# Refining a Minibinder Against Methanoplanus Glutaredoxin

Target, a glutaredoxin from Methanoplanus: MGENLNIVVYTLEICPNCEILKTFIKANGFEYSELDLSDPVNMTELRLNNVFVREAPVLQVGDTFLTSSEIFKEGSVNADTVLPLIKGD

Starting design, a 66-residue minibinder: HKKKRSRLYMSKGKTIVEVFRRRGLSIKKNIELIIEIFKNILEFIGEEYAEEAIAEFKEYLKAVAQ

Predicted starting complex, target first:
């Protein structure tokens, strides 16, 4: 049981941090869906889940959302926060 | 120009309203939240004339909230 199909990454077209997060997820053996953060449907749904988006990316796993400030620590993925989430711990 | 851009922005704004209606949420009770979402979207697409677009969208919201 390697893949979790409820992993969603919200991205923008030009987004270096989005590429870093996507690479991290794939490197750890997981697949993800990608949604456009600038799409009014996606942004509205995020806000209705009380996600206050200041920048891309946003990571969703099941009903849990992480903003960029929660995903990254000093320019790299904060594995202590992100790995348990995508692994389902 | 203004007319072309206005139609693009208004389409995005109307989509926000459609999501609220689909979820059974009151437009009138959520006007400020809807405006905030619209502002966020304009910020991400780099719209230089966001102030005019926001004003136009606010008028639309007042009309549909009746």
């Amino acid at each position: 049981m390697g893949e979790n199909l409820n992993i969603v990454v919200y991205t923008l077209e030009i987004c270096p941090n989005c590429e870093i997060l996507k690479t991290f997820i794939k490197a750890n053996g997981f697949e993800y869906s990608e949604l456009d953060l600038s799409d009014p449907v996606n942004m509205t749904e995020l806000r209705l889940n009380n996600v206050f988006v200041r920048e891309a990316p946003v990571l969703q796993v099941g009903d849990t959302f992480l903003t960029s400030s929660e995903i990254f620590k000093e320019g790299s993925v904060n594995a202590d926060t992100v790995l348990p989430l995508i692994k389902g711990d | 120009h203004k007319k072309k851009r206005s139609r693009l922005y208004m389409s995005k704004g109307k989509t926000i309203v459609e999501v609220f209606r689909r979820r059974g949420l009151s437009i009138k009770k959520n006007i400020e939240l809807i405006i905030e979402i619209f502002k966020n979207i304009l910020e991400f697409i780099g719209e230089e004339y966001a102030e005019e677009a926001i004003a136009e969208f606010k008028e639309y919201l007042k009309a549909v909230a009746q």

The site centers on a target helix presenting P40, V41, M43, T44, E45, R47 and L48, flanked by loops. In the starting design, binder helix 1 runs along it from target P40 to L48, with binder R23 forming a salt bridge to target E45. Binder helix 2 covers target M43 and R47 and extends F44 toward the target's loop residues L12, L37, V53, R54 and E55.

All structures and binding outcomes here are predictions, with no experimental measurements behind them. Each trial mutates the template, meaning the best design so far, which is initially the starting design.

## Trial 1: I16Q

As a variant of the template, I16Q is predicted to be a far weaker binder. I16, in binder helix 1, only grazes target P40 and T44, whereas glutamine rests against T44. The closer contact does not explain the loss, but a polar amide may be poorly suited to this position. The mutation is discarded.

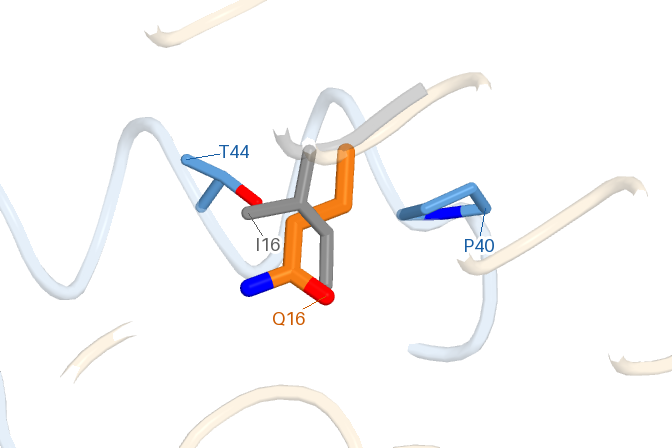
I16Q beside target P40 and T44, with the old side chain in gray, the new one in orange and target residues in blue. Throughout, dashed lines are the polar contacts of just the one model drawn; some don't hold up in repeat predictions, and the text doesn't count them.

## Trial 2: I16L

Adding I16L to the binder should leave predicted binding about the same. Leucine keeps the position hydrophobic and settles against target P40, while binder F20 and L25 lose contact with target L48. These changes may offset each other, and the template keeps I16.

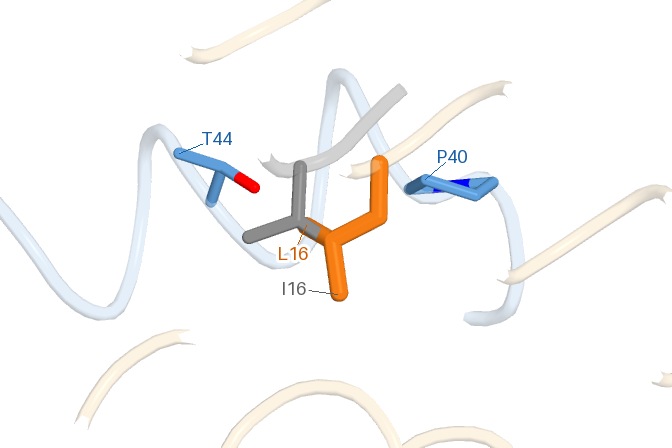
I16L beside target P40 and T44.

## Trial 3: K12V/I16V/E36K/I41S

With K12V/I16V/E36K/I41S, the binder is computed to bind more weakly than the template. In helix 1, V12 only brushes target P40, and V16 stays marginal. In helix 2, K36 exchanges the salt bridge to target R47 for contact with target F52, and the small, polar S41 keeps target M43 but loses P40.

Binder L33, I37 and F44 also shed contacts. Thinner cover over target P40 and the lost charge pair are both plausible causes, but cannot be separated here. None of the mutations is kept.

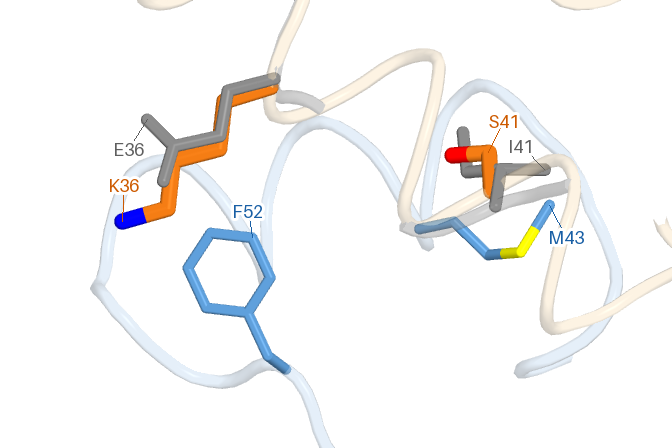
I41S and E36K with target M43 and F52, the old binder overlaid on the new pose.

## Trial 4: I37Y

For the I37Y variant, the predicted strength of binding shrinks sharply. I37 sits mid-interface on binder helix 2, against target M43, T44 and R47. Tyrosine trades target M43 for L48, while binder L33 loses target R47 and binder F44 loses target E55. The large ring probably disturbs the seating of helix 2, outweighing new contacts from helix 1. I37 stays.

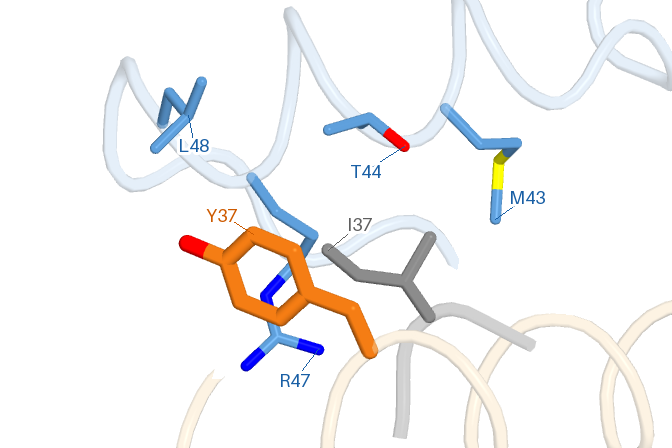
I37Y among target M43, T44, R47 and L48.

## Trial 5: I16N/V19N/L25I/E36W

I16N/V19N/L25I/E36W is expected to render the binder far less potent at binding the target. In the template, V19 covers target V41 and T44, loop residue L25 meets target L48, and E36 pairs with target R47. The variant cannot be placed reliably, so its contacts are unknown. The asparagines may spoil the hydrophobic face of helix 1, and tryptophan cannot form a salt bridge. The template is unchanged.

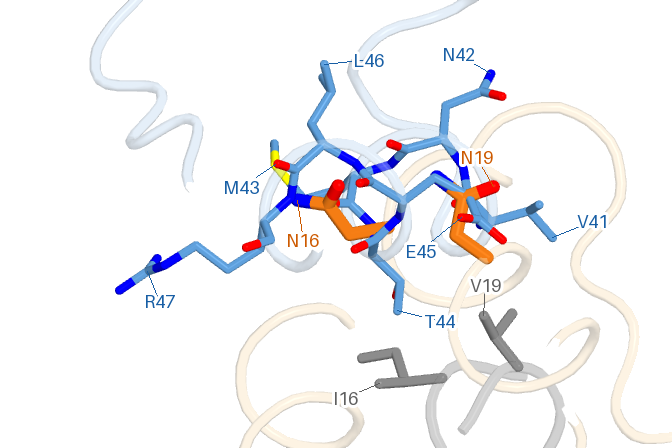
V19N and I16N near target V41, T44 and their neighbors, the variant overlaid on the earlier design's pose.

## Trial 6: F44E

In this model, F44E appears to leave the binder worse at binding the target. The phenylalanine on helix 2 nestles among target L12, L37, M43, V53, R54 and E55. Glutamate retains packing only with L12 and adds a hydrogen bond to the E55 backbone. That bond seems a poor exchange for burying a ring in a largely hydrophobic pocket, and F44 stays.

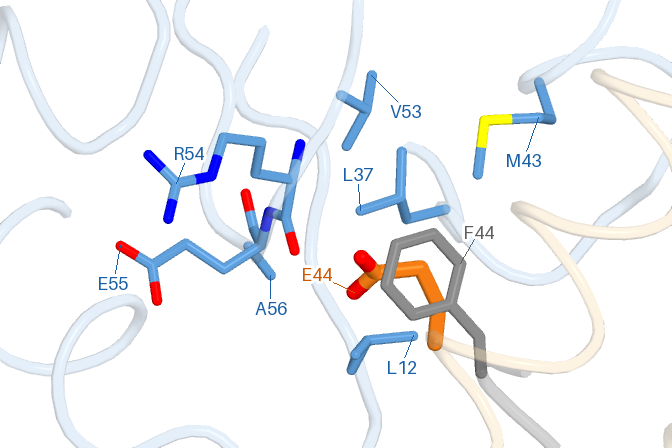
F44E among target L12, L37, M43, V53, R54, E55 and A56.

## Trial 7: T15N/R22F/I41Y/F44D

As a variant of the template, T15N/R22F/I41Y/F44D is predicted to be a weaker binder. In helix 1, position 15 shifts from target P40 to V41, and position 22 loses its faint touch on target V41. In helix 2, Y41 keeps target P40 but loses M43, while D44 gives up the pocket for a salt bridge to target R54.

Binder N40 also gains a hydrogen bond to target R54. As in trial 6, polar contacts seem not to replace the ring, although the other mutations may share the blame. All are discarded.

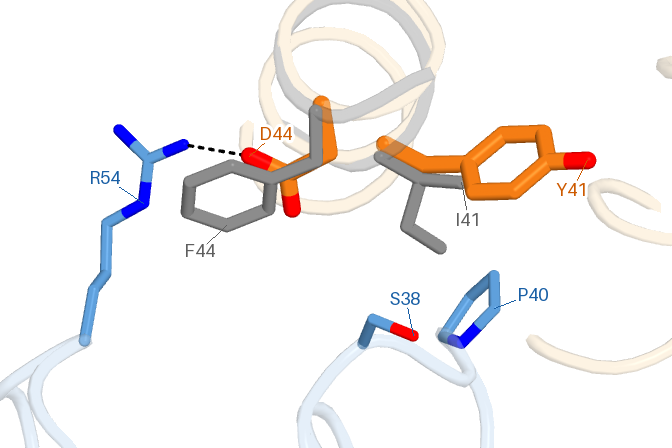
F44D and I41Y with target S38, P40 and R54, the old binder overlaid on the new pose.

## Trial 8: I16T/V19L/E36Y/I37E

Adding I16T/V19L/E36Y/I37E to the binder should make predicted binding far weaker. The mutations alter helix 1 opposite target V41 and T44, remove the partner of target R47, and put a charge where I37 meets target M43. No dependable bound arrangement emerges, so the cost of burying that charge is only one possible cause. The template stands.

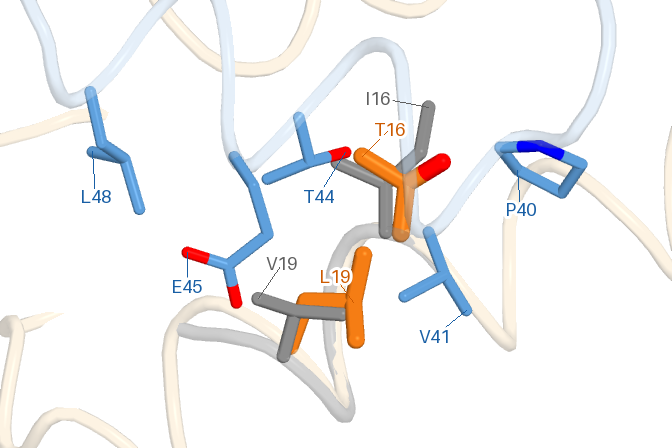
V19L and I16T near target P40, V41, T44, E45 and L48, the variant overlaid on the earlier design's pose.

## Trial 9: N40M

With N40M, the binder is computed to bind more strongly than the template. N40, on helix 2, lies against target M43 and hydrogen bonds to the backbone of target V53. Methionine gives up that bond and keeps the M43 contact. A flexible, nonpolar side chain probably suits this neighbor better and is cheaper to remove from water than an amide. N40M enters the template.

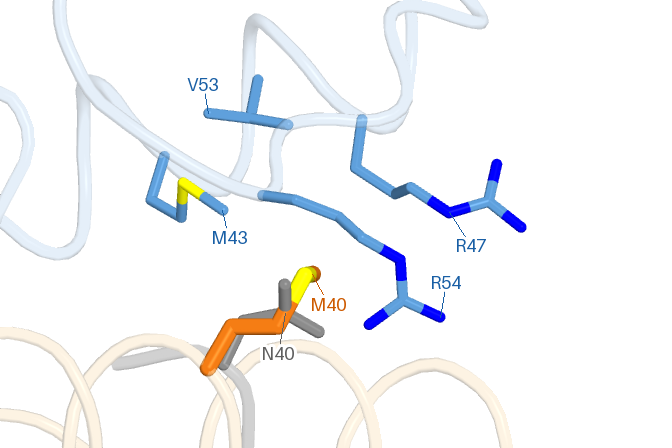
N40M among target M43, R47, V53 and R54.

## Trial 10: I37W

For the I37W variant, the predicted strength of binding falls steeply. Tryptophan replaces the isoleucine resting on target M43, T44 and R47, and the binder's placement becomes uncertain. Together with I37Y, this suggests that the center of the interface lacks room for a large aromatic ring. I37 stays.

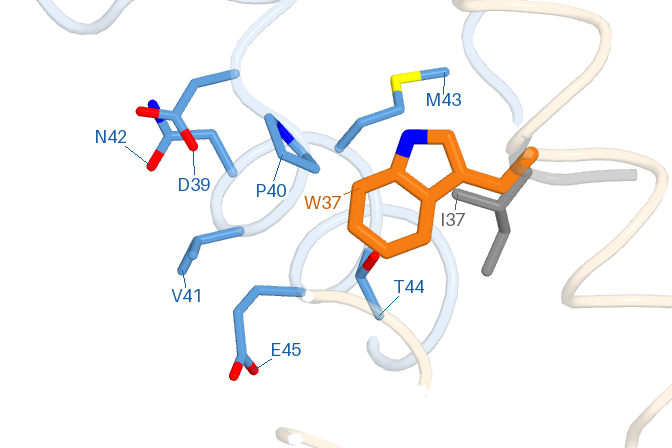
I37W near target D39 through E45, the variant overlaid on the earlier design's pose.

## Trial 11: E36K

E36K is expected to render the binder much less potent at binding the target. Tested alone, this helix 2 mutation turns the negative partner of target R47 into a like charge. Repulsion is a reasonable inference, though there is no trustworthy structure to show it. The mutation is discarded.

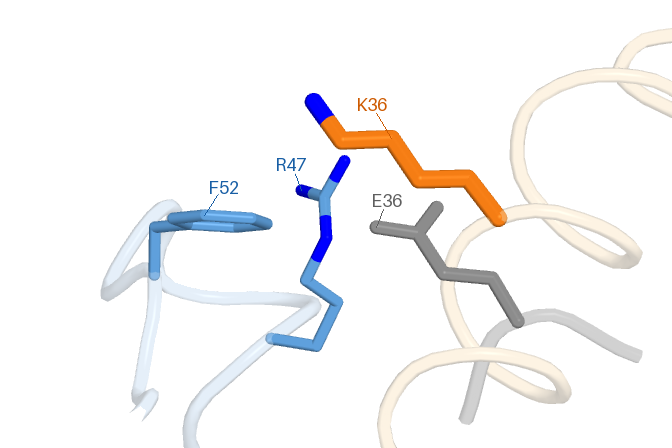
E36K near target R47 and F52, the variant overlaid on the earlier design's pose.

## Trial 12: E36L

In this model, E36L appears to leave the binder worse at binding the target. Leucine loses the salt bridge and only skims target R47. The penalty is smaller than with lysine, consistent with removing an attraction without adding a repulsion. The template is unchanged.

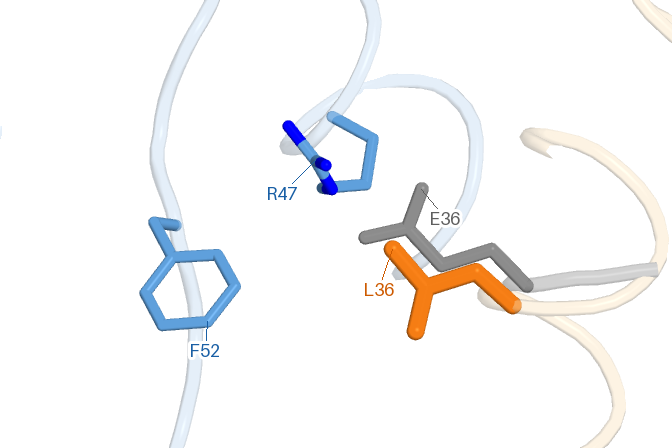
E36L beside target R47 and F52.

## Trial 13: F20L/L33V/E36Q/A63R

As a variant of the template, F20L/L33V/E36Q/A63R is predicted to be a stronger binder. In helix 1, F20 lies against target T44 and L48, whereas L20 only grazes T44. In helix 2, V33 maintains contact with target R47, and Q36 reduces the salt bridge to a light touch. Position 63, in helix 3, has no lasting target contact before or after.

The contacts do not explain the gain. Smaller side chains may let the helices seat better, and polar glutamine may suit target R47 better than leucine does, but no single mutation can take the credit. All four join N40M in the template.

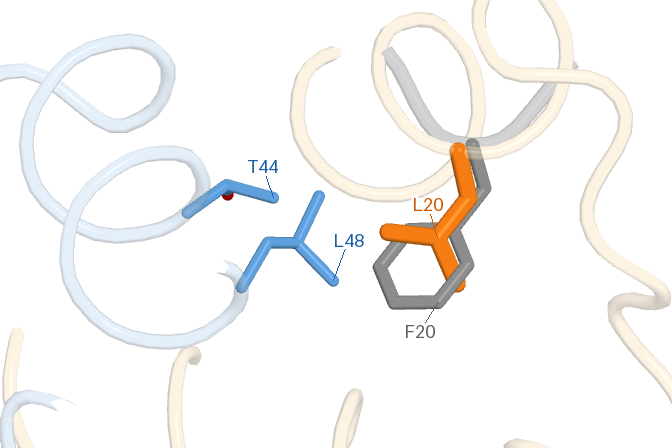
F20L beside target T44 and L48.

## Trial 14: E43Y

Adding E43Y to the binder should make little difference to predicted binding. E43, on helix 2, makes no persistent target contact, and tyrosine just reaches target R54. The position appears peripheral, and the template keeps E43.

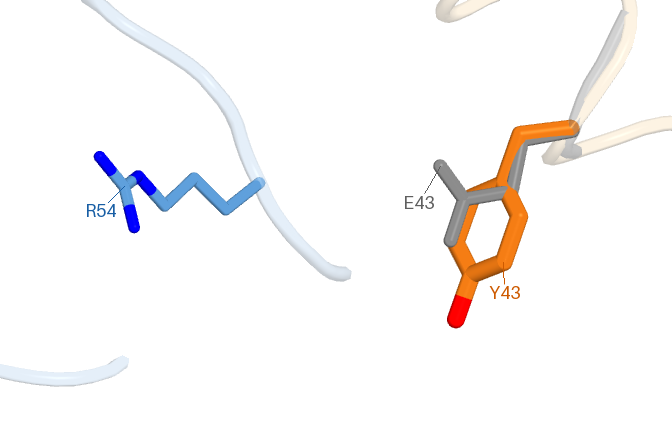
E43Y beside target R54.

## Trial 15: R23L/V33T/M40Q/F44Q

With R23L/V33T/M40Q/F44Q, the binder is computed to bind far more weakly than the template. R23L removes the charge that pairs with target E45. The rest make helix 2 more polar where V33 meets target R47, M40 now meets target M43 and R54, and F44 fills the loop pocket. The variant's contacts are uncertain, but losing both the charge pair and hydrophobic surface is a plausible cause. The template stands.

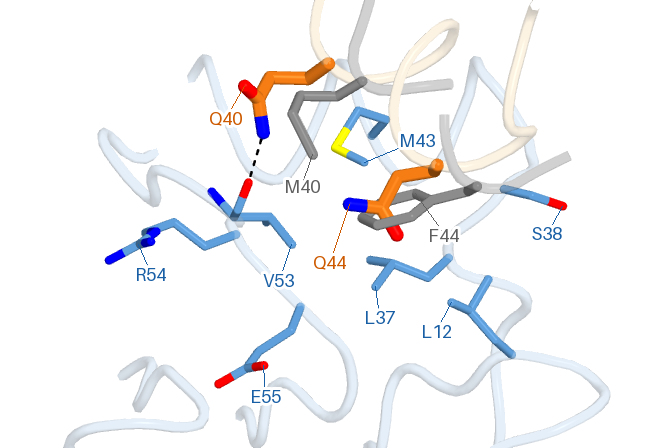
F44Q and M40Q with target L12, L37, S38, M43, V53, R54 and E55.

## Trial 16: K12L/T15Y/V19M/R23T

For the K12L/T15Y/V19M/R23T variant, the predicted strength of binding shrinks greatly. These mutations rebuild the face of helix 1, where K12 and T15 meet target P40, V19 meets target V41 and T44, and R23 meets target E45 and L48. The variant finds no well-defined position on the target. Added bulk at 15 and 19 or the missing charge at 23 could be responsible. None is kept.

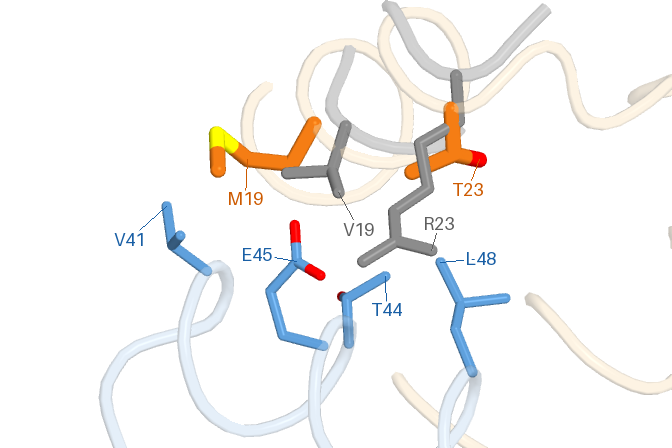
V19M and R23T near target V41, T44, E45 and L48, the variant overlaid on the earlier design's pose.

## Trial 17: I37T

I37T is expected to render the binder less potent at binding the target. Threonine branches like isoleucine but is shorter and polar, and it keeps target M43 while losing T44 and R47. It probably underfills the space that the aromatic residues seem to crowd. I37 stays.

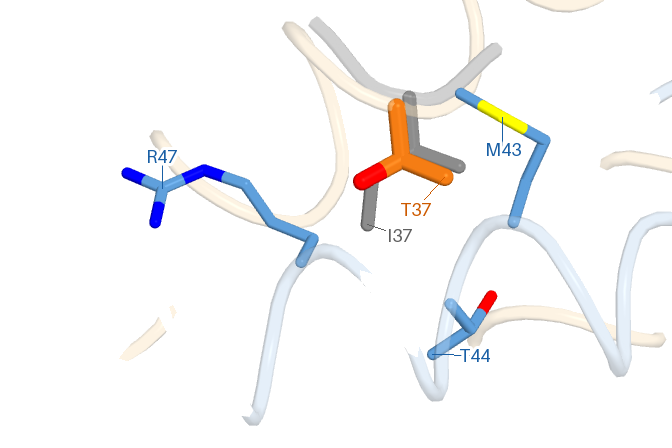
I37T among target M43, T44 and R47.

## Trial 18: R23K/V33A/I37A/I41V

In this model, R23K/V33A/I37A/I41V appears to leave the binder far worse at binding the target. Lysine preserves the charge facing target E45, with less reach. The other mutations trim helix 2 side chains that cover target P40, M43, T44 and R47. Lost packing is a likely cause, though the complex is too uncertain to confirm it. The template is unchanged.

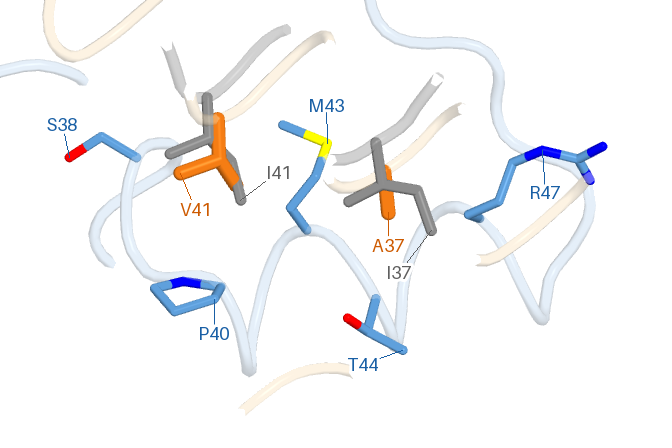
I41V and I37A with target S38, P40, M43, T44 and R47.

## The final design and what the target favors

The best design is that of trial 13, carrying F20L/L33V/E36Q/N40M/A63R. It is predicted to bind far better than the starting design, and its interface is modelled with confidence.

Final sequence: HKKKRSRLYMSKGKTIVEVLRRRGLSIKKNIEVIIQIFKMILEFIGEEYAEEAIAEFKEYLKRVAQ

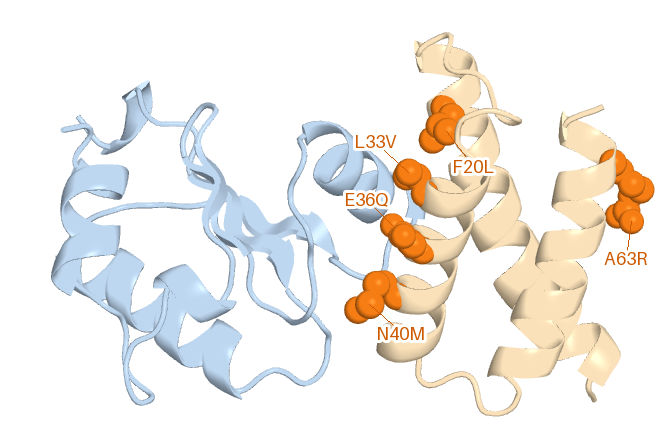
The final complex, with the target in pale blue, the binder in pale orange and side chains that differ from the start as orange spheres.

The predictions favor a closely fitted hydrophobic face on binder helix 2, with I37, M40, I41 and F44 gathered around target M43. Position 37 prefers a medium aliphatic side chain to a large ring or a small polar one. Position 40 prefers methionine to asparagine, even at the cost of a hydrogen bond, and position 44 prefers phenylalanine to an acid in the loop pocket.

On helix 1, the predictions favor isoleucine or leucine over glutamine at 16. The best design also retains K12 and T15 over target P40, V19 against target V41 and T44, and R23 paired with target E45, although these positions are only tested in combinations.

Opposite target R47, binder position 36 fares well with glutamate, or with glutamine alongside its companion mutations, so that salt bridge appears dispensable in some settings. The predictions weigh against a positive charge there, against crowding or hollowing out position 37, and against polar replacements for the hydrophobic residues that carry the interface.